The target is thiamine-phosphate synthase from Magnetococcales.

Target sequence: MDARAVIRGVYPIIDAGWIARSGFDADPREVAAQMAALGVSVTQLRGKGDGGDFHRFAQPWMAALRAAAPGIRVIVNDRVDIALALQADGVHVGQSDLPVAVARQLMGPGKLVGTSTHTPEEIAAAQADGVDSAGFGPIYAPGAKDDPYPVNQGLHKLRDAVTLAGDLPLTAIGGITLQTLPDIAATGVASAAMISDLWRDDWAGRLAQATRLWAQA

Starting nanobody, numbered sequentially rather than by an antibody scheme: QVQLVESGGGLVQAGGSLRLSCAASGFTISGYHAHWYRQAPGKEREWVAAIFSSGGSTHYADSVKGRFTISRDNAKNTVYLQMNSLKPEDTAVYYCNVFDEWLGDPEDWYWGQGTQVTVSA

This is the structural model for those sequences.
């Protein structure tokens, strides 16, 4: 599986916490069908907290994606055990989750293993670990005004990260909206993760606009 | 229910030390960046320290650098602020804050209630 062909463009993140908190209630099959119709290549199932609750959340989404969008690769966040149980196409592990080498061994051949990065040193470590992709961010943190050491990276650091990463596809993460998406695409980053700005009342139109904005940049 | 509870504040003499704790419940803090802020009477809330979700990167305001240390203990679901060489200027209510780096939404900022630190001359 070629990571550069998969990890590209708008990367919708189906986050259990956001969906519960926002009241987003669209039918997962309709969401999957719209993703497929728009040429989305990758999506992620994400849930923090109890693993049993996340597995119950993720099952109907995986079923919908396989039925209505069989060409879309599905990444499971953090939990290698749940990724295996759902027969996901890959896993994305954070710095405090299983080491990349262990996740790769458990996932087996033909699966994607990604990780999160926040600094040039972490990008270099991810390259040395041989990950298939890396997240970089947060780009736009929701802000305490004038946080002088934000976890917020901004476009400048994102451009530097893209250069440093070379052939490693990066995903920009954190606070990306339809309004900021063209700036993200212009950095040359491989993909942009989007969550809360997609899963709203007009989600289908927002997803279409996101893919259009990405293509035009 | 997501909740952060700070503890460990109190009255201490200048030059002394305190250790603040921020205990999370309803979620696992390992996936979150954590911060300490403080607010002195009549002043705006100011950032004090940060620790990335990755656990390795720590950052400090210039006014506390070398004296304060932020850390985390995933087994206890808790973030700490070790405050050494305290000065009267450190007197403030100290707040713990976390957020999920993927979301970036203001509603994903979680704040504790604050704990009072008073440093006497």
């Amino acid at each position: 599986m070629d990571a550069r062909a998969v990890i590209r463009g708008v990367y919708p993140i189906i986050d259990a916490g956001w969906i519960a908190r926002s009241g987003f209630d669209a039918d997962p099959r309709e969401v999957a069908a719209q993703m497929a119709a728009l040429g989305v290549s990758v999506t992620q199932l994400r849930g923090k907290g109890d693993g049993g609750d996340f597995h119950r959340f993720a099952q109907p989404w995986m079923a919908a994606l396989r039925a209505a969008a069989p060409g879309i690769r599905v990444i499971v966040n953090d939990r290698v055990d749940i990724a295996l149980a759902l027969q996901a196409d890959g896993v994305h592990v954070g710095q405090s989750d299983l080491p990349v080498a262990v996740a790769r061994q458990l996932m087996g051949p033909g699966k994607l293993v990604g990780t999160s990065t926040h600094t040039p040193e972490e990008i270099a470590a991810a390259q040395a670990d041989g990950v298939d992709s890396a997240g970089f961010g947060p780009i736009y943190a929701p802000g305490a005004k004038d946080d002088p050491y934000p976890v917020n990276q901004g476009l400048h650091k994102l451009r530097d990260a893209v250069t440093l990463a070379g052939d490693l596809p990066l995903t920009a993460i954190g606070g990306i909206t339809l309004q900021t998406l063209p700036d993200i695409a212009a950095t040359g980053v491989a993909s942009a993760a989007m969550i809360s700005d997609l899963w709203r009342d007009d989600w289908a139109g927002r997803l279409a606009q996101a893919t259009r904005l990405w293509a035009q940049a | 229910q997501v909740q952060l509870v700070e503890s460990g504040g109190g009255l201490v003499q200048a030059g002394g030390s305190l250790r603040l704790s921020c205990a999370a419940s309803g979620f696992t803090i390992s996936g979150y960046h954590a911060h300490w802020y403080r607010q002195a009477p009549g002043k705006e809330r100011e950032w004090v320290a940060a620790i990335f979700s990755s656990g390795g990167s720590t950052h400090y305001a210039d006014s506390v650098k070398g004296r304060f240390t932020i850390s985390r203990d995933n087994a206890k679901n808790t973030v700490y602020l070790q405050m050494n060489s305290l000065k009267p200027e450190d007197t403030a209510v100290y707040y713990c804050n976390v957020f999920d780096e993927w979301l970036g939404d203001p509603e994903d900022w979680y704040w504790g209630q604050g704990t009072q630190v008073t440093v006497s001359a």

All structures and binding outcomes here are computational predictions, and none has been measured.

The first candidate is S30→L/H35→M/F52→L. In the binder's CDR1, S30 and H35 graze target S96 and V151 respectively, while F52 in CDR2 rests against target H118 and V151. Predicted binding is essentially unchanged, so the starting design stays. M35 picks up packing with V151 as L52 gives it up, which may amount to an even trade, and L30 remains peripheral.

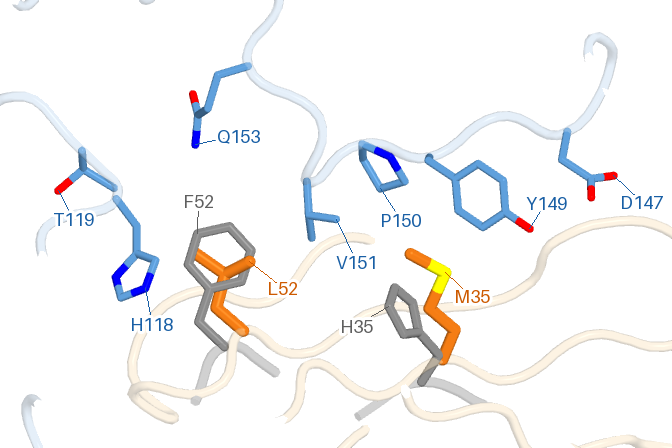
F52→L and H35→M near target H118, Y149 and V151, with old side chains gray, new ones orange and target residues blue. Each close-up shows one of several predicted models, with close polar atoms joined by dashes; the text goes by what most predictions agree on, which may be fewer bonds.

Next is Y32→H/W102→F/Y110→E. Binder Y32 and Y110 only brush target K48 and R21, but W102 in CDR3 sits among target I13, Q44, R46, H92, I173 and A193. This candidate is predicted to bind far more weakly. It has no reliable pose to inspect, though a smaller ring at 102 plausibly underfills that pocket.

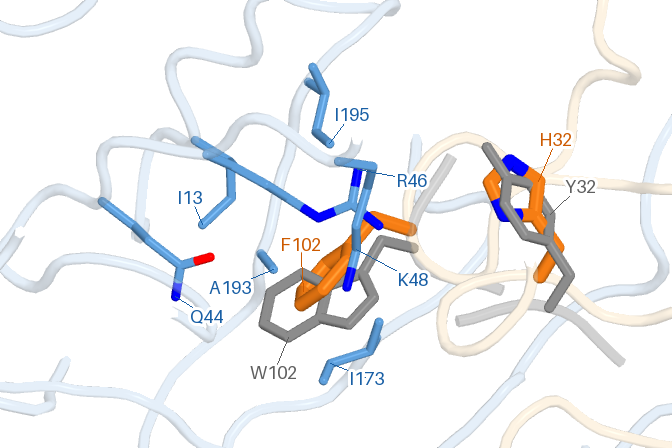
W102→F and Y32→H, with target I13, Q44, R46, K48 and I173.

Y32→Q/G104→R/D108→L changes the tyrosine beside target K48, a CDR3 glycine that skims target A141, P142 and G175, and an aspartate that forms a salt bridge with target R21. The combination is computed to be strongly unfavorable, and the binder cannot be placed with confidence. Arginine may be too large for the glycine's space, and leucine cannot replace the charge pair.

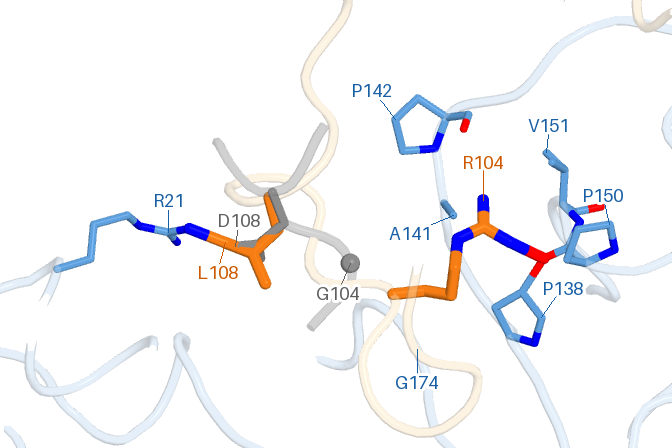
G104→R and D108→L, with target R21, A141, P142 and G174.

G31→E/W102→V alters a CDR1 glycine lightly touching target K48, along with the pocket tryptophan. Binding is predicted to be weaker, again without a dependable pose. Losing the large indole is the likelier cause, although this pair does not isolate it.

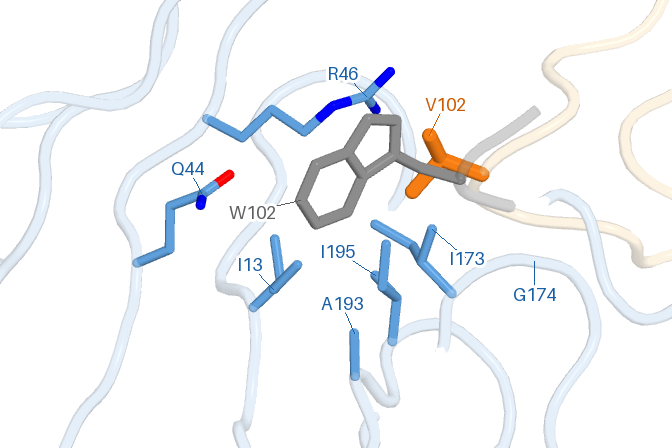
W102→V among target I13, Q44, R46, I173 and A193.

In Y32→N/F99→Y/D100→Q, the tyrosine by target K48 changes together with two CDR3 residues. F99 lies against target P138, A141 and P142, and D100 pairs with target R46 while sitting near the like-charged D15. The candidate is predicted to bind much more weakly. Its contacts are uncertain, but losing the salt bridge or adding a hydroxyl to a nonpolar patch could outweigh any relief of repulsion.

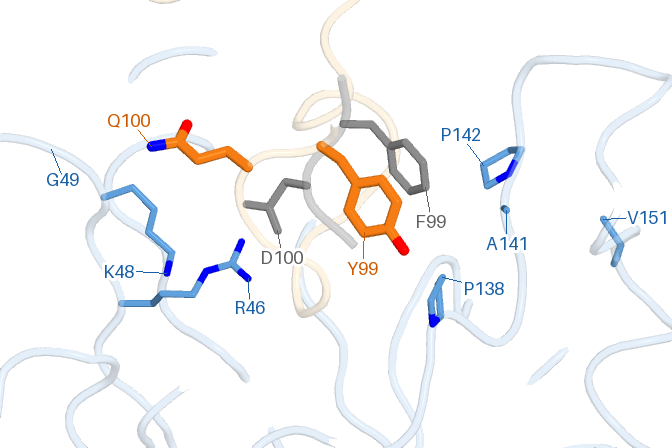
F99→Y and D100→Q, with target R46, P138, A141 and P142.

F52→V/S54→K/D108→R replaces the ring on target H118 and V151, a CDR2 serine that touches target Q95 and hydrogen bonds to E122, and the partner of target R21. It is computed to be highly unfavorable, with no convincing bound arrangement. Putting a positive charge opposite R21 is one suspect, and reduced packing at binder position 52 is another.

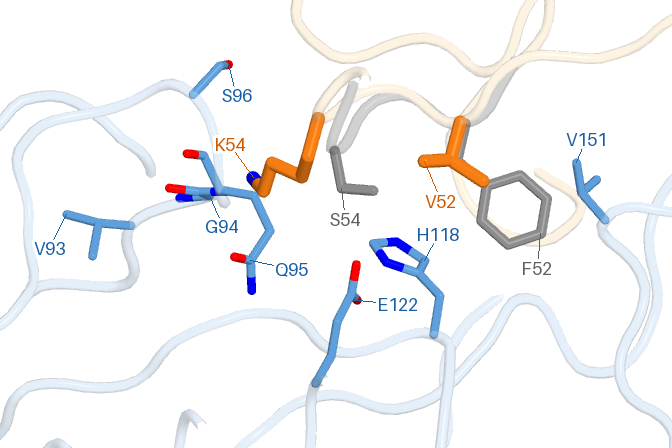
S54→K and F52→V laid onto the earlier design's pose, near target Q95, H118, E122 and V151.

Still working from the starting design, the next candidate is H33→Y/S54→R/D105→L. H33 in CDR1 contacts target P138 and V151, S54 meets target Q95 and E122, and D105 in CDR3 just reaches target W18 and P142. The result is computed to be about neutral, and the mutations are not kept. Y33 and R54 both hydrogen bond to target H118, L105 rests on target G175 and T177, and binder E107, D108 and Y110 gain polar contacts. These gains may only offset the lost P138 and E122 contacts and the cost of taking polar groups out of water.

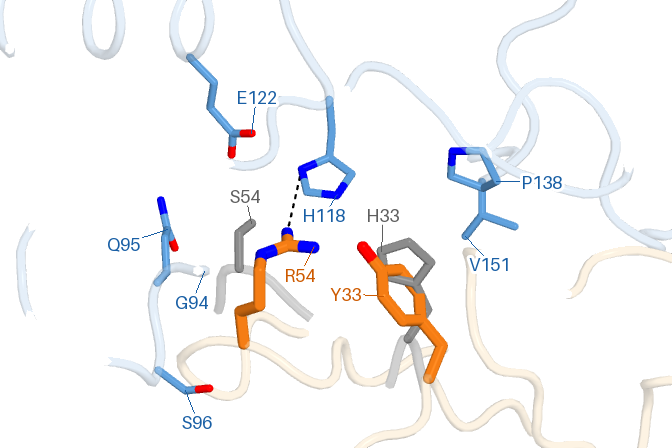
S54→R and H33→Y, with target Q95, H118, E122, P138 and V151.

F99→W/L103→I/G104→A makes conservative changes within CDR3. F99 covers target P138, A141 and P142, L103 leans on target I195, and G104 makes only glancing contacts. This candidate is predicted to bind more tightly and becomes the best design so far. W99 keeps the old patch and extends to target V151, I103 retains I195, and A104 settles against target G174. Elsewhere, binder D108 meets target W18, and binder Y110 hydrogen bonds to target R21. A fuller nonpolar fit is a reasonable explanation, though no single mutation can take the credit.

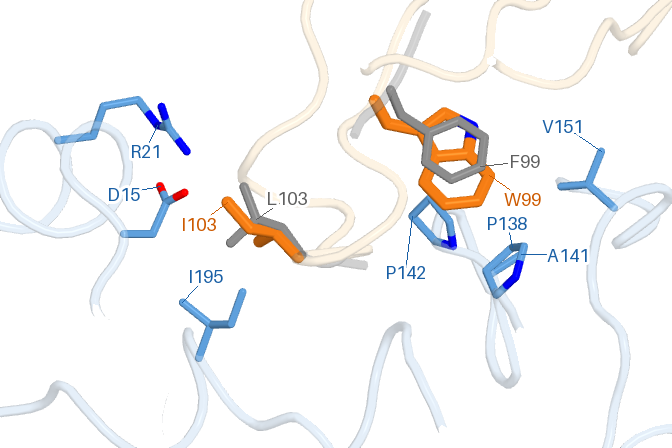
L103→I and F99→W, with target P138, A141, P142, V151 and I195.

On that background, W109→Q alone replaces a CDR3 tryptophan lying against target P142. The mutation is computed to be favorable and is carried forward. Q109 itself hardly contacts P142, and binder Y110 loses its bond to R21. However, target K48 gains a hydrogen bond with the binder's G31 backbone and a salt bridge with D100, while the backbones of binder I103 and target G175 bond to each other. Removing the bulky ring may let the loops seat better.

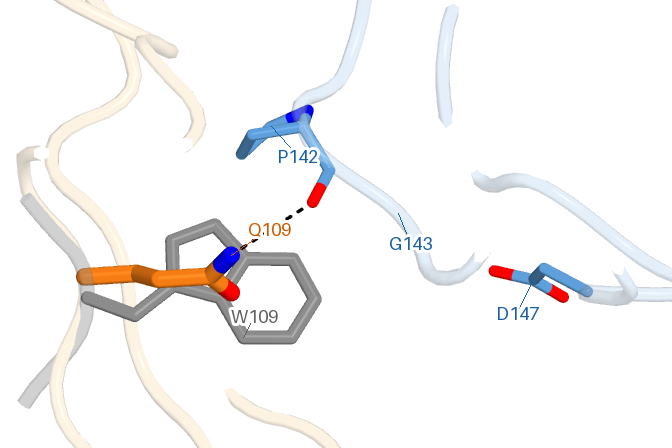
W109→Q beside target P142, G143 and D147.

Y32→K/W99→L removes two binder aromatics, Y32, now packed against target K48, and W99, on the patch around target P138. Predicted binding is far weaker than for the best design so far, and no trustworthy pose emerges. Lysine could repel K48, and leucine probably covers less of the patch.

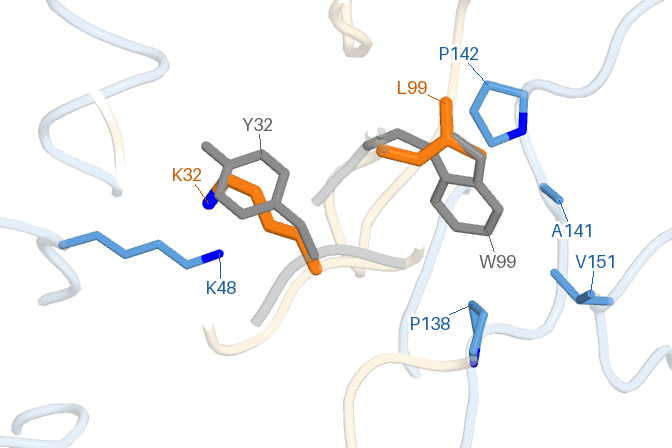
W99→L and Y32→K laid onto the earlier design's pose, with target K48, P138, P142 and V151.

Then comes D100→Y/I103→W/Y110→F. D100 bridges to target R46 and K48, I103 touches target W18 and I195 and bonds to G175, and Y110 grazes target R21. The set is computed to be very unfavorable. The binder shifts, with Y100 hydrogen bonding to target N77 and D78, and W103 moving to the target loops around Y140 and G174. Both salt bridges at 100 disappear, as do the backbone bonds to K48 and G175. The larger rings seem to find new contacts at the expense of a better arrangement.

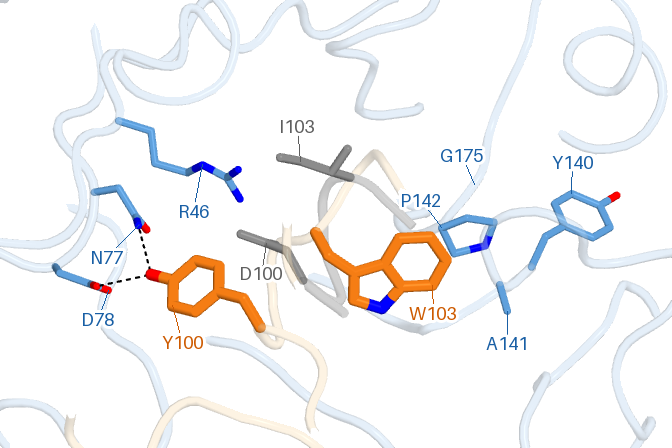
I103→W and D100→Y, with target R46, N77, D78, Y140 and G175.

D100→E/E107→D preserves both charges, lengthening the partner of target R46 and K48 and shortening a CDR3 residue with no consistent target contact. It is predicted to bind much more weakly, and its placement is unresolved. Since E107 contributes little directly, the likely lesson is that position 100 needs aspartate's reach as well as its charge.

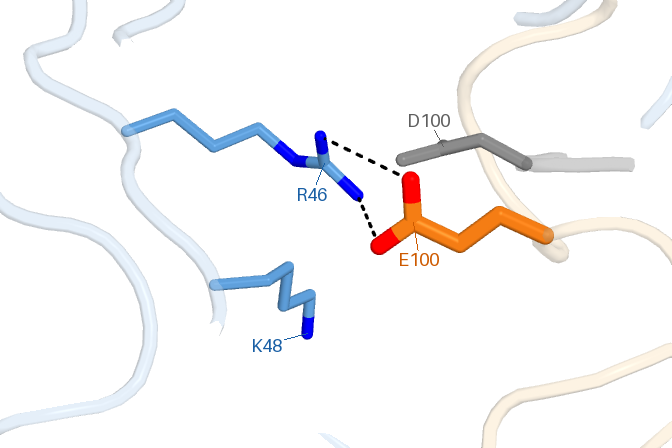
D100→E beside target R46 and K48.

H33→F/E101→H changes a histidine resting on target P138 and a CDR3 glutamate that also touches P138 and hydrogen bonds to target H118. The pair is computed to be strongly unfavorable. F33 packs against H118, which H101 scarcely reaches. Binder G31 and Y32 lose their hold on target K48, and framework Y37 loses its hydrogen bond to target D147, suggesting that a disturbance at H118 spreads across the interface.

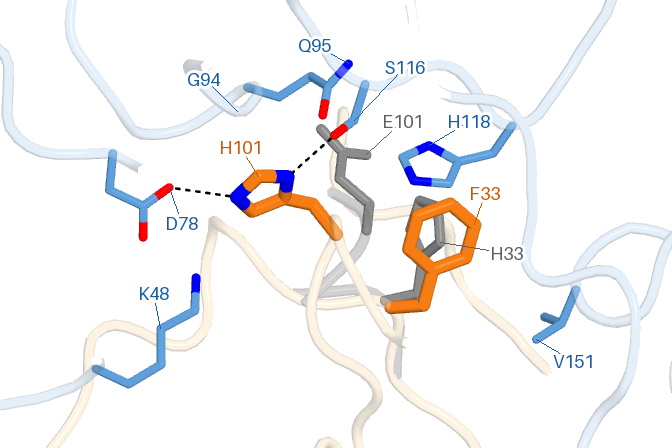
E101→H and H33→F, with the old binder laid onto the new pose, near target K48, Q95, H118 and V151.

In S30→R/F52→V/D105→E, the outgoing S30 bonds through its backbone to target K48, and F52 covers target H118 and V151. D105 now hydrogen bonds to target S196 and pairs with R200. Binding is predicted to be far weaker. R30 bonds to the target's S96 backbone instead, V52 loses V151, and E105 keeps S196 and reaches W18 but loses R200. Binder W99 also leaves target P138 and A141, and the bond from Y37 to target D147 breaks, so several losses probably add up.

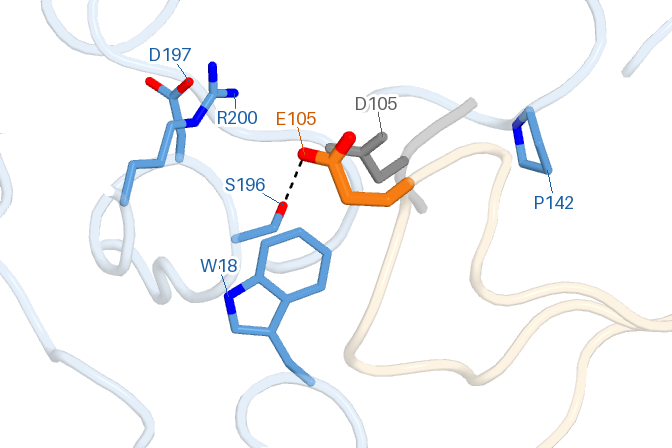
D105→E, with target W18, S196 and R200.

G31→E/S53→A changes the glycine whose backbone bonds to target K48 and a CDR2 serine at the edge of target H118. This candidate is predicted to bind more tightly, and both mutations join the best design so far. E31 keeps the backbone bond, packs against K48 and adds a hydrogen bond to the target's G49 backbone, while A53 makes no lasting contact. Binder W47 and D100 gain packing on target V151 and K48 respectively, and binder H33 leaves P138. An acid beside K48 is a plausible source of the gain, which would also point to W102→V as the problem in the earlier pairing.

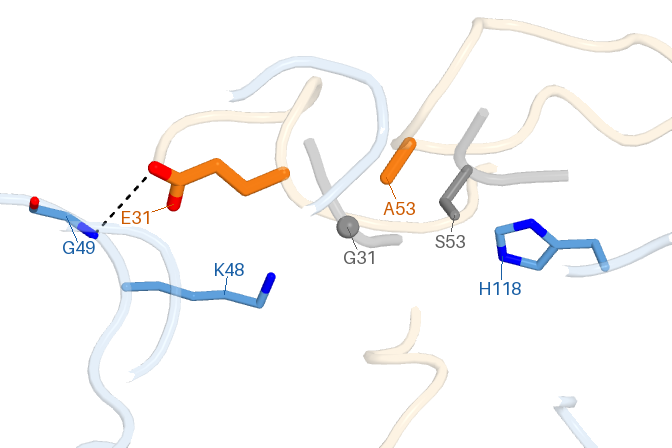
G31→E and S53→A, with target K48, G49 and H118.

S54→G removes a side chain that touches target Q95 and hydrogen bonds to the backbone of Q95 and S96. Predicted binding stays about the same, so serine is retained. G54 only brushes those residues, suggesting that the serine's bonds are worth little more than the bonds to water they replace.

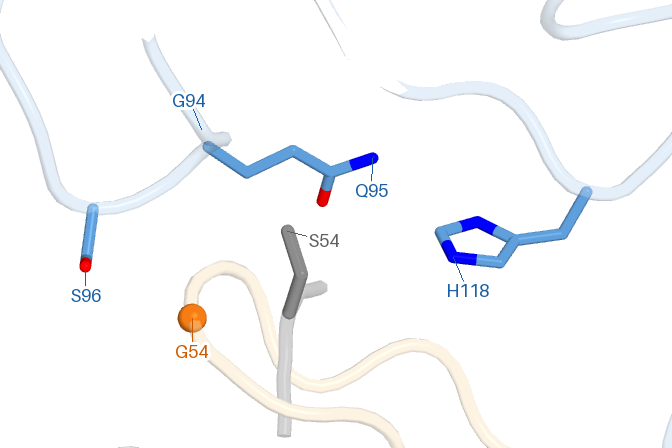
S54→G near target G94, Q95, S96 and H118.

The best design overall carries G31→E/S53→A/F99→W/L103→I/G104→A/W109→Q. It is predicted to bind far more tightly than the starting nanobody, with moderate confidence in the modelled interface.

Final sequence: QVQLVESGGGLVQAGGSLRLSCAASGFTISEYHAHWYRQAPGKEREWVAAIFASGGSTHYADSVKGRFTISRDNAKNTVYLQMNSLKPEDTAVYYCNVWDEWIADPEDQYWGQGTQVTVSA

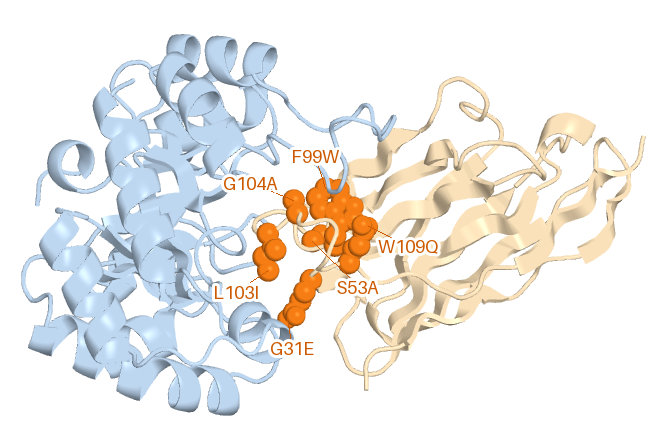
The final complex, with the target pale blue, the binder pale orange and side chains that differ from the start as orange spheres.

The predictions favor a binder anchored by CDR3, with W102 in the pocket lined by target I13, H92 and I173, the short acid D100 against target R46 and K48, and E101 at target H118. Around these, they favor tryptophan at 99 on the target's proline-rich loop, modest nonpolar side chains at 103 and 104, and glutamine over tryptophan at 109, the only gain traced to a single mutation. Binder D105 and D108 pair with target R200 and R21, binder E31 and Y32 meet target K48, and binder F52, Y37 and W47 support the interface, while position 54 is fairly tolerant.

Most of the warnings come from combined mutations, so they are less certain individually. The predictions argue against shrinking W102, replacing Y32, D100, E101 or D108, putting valine at 52, and crowding 103 or 104 with large side chains.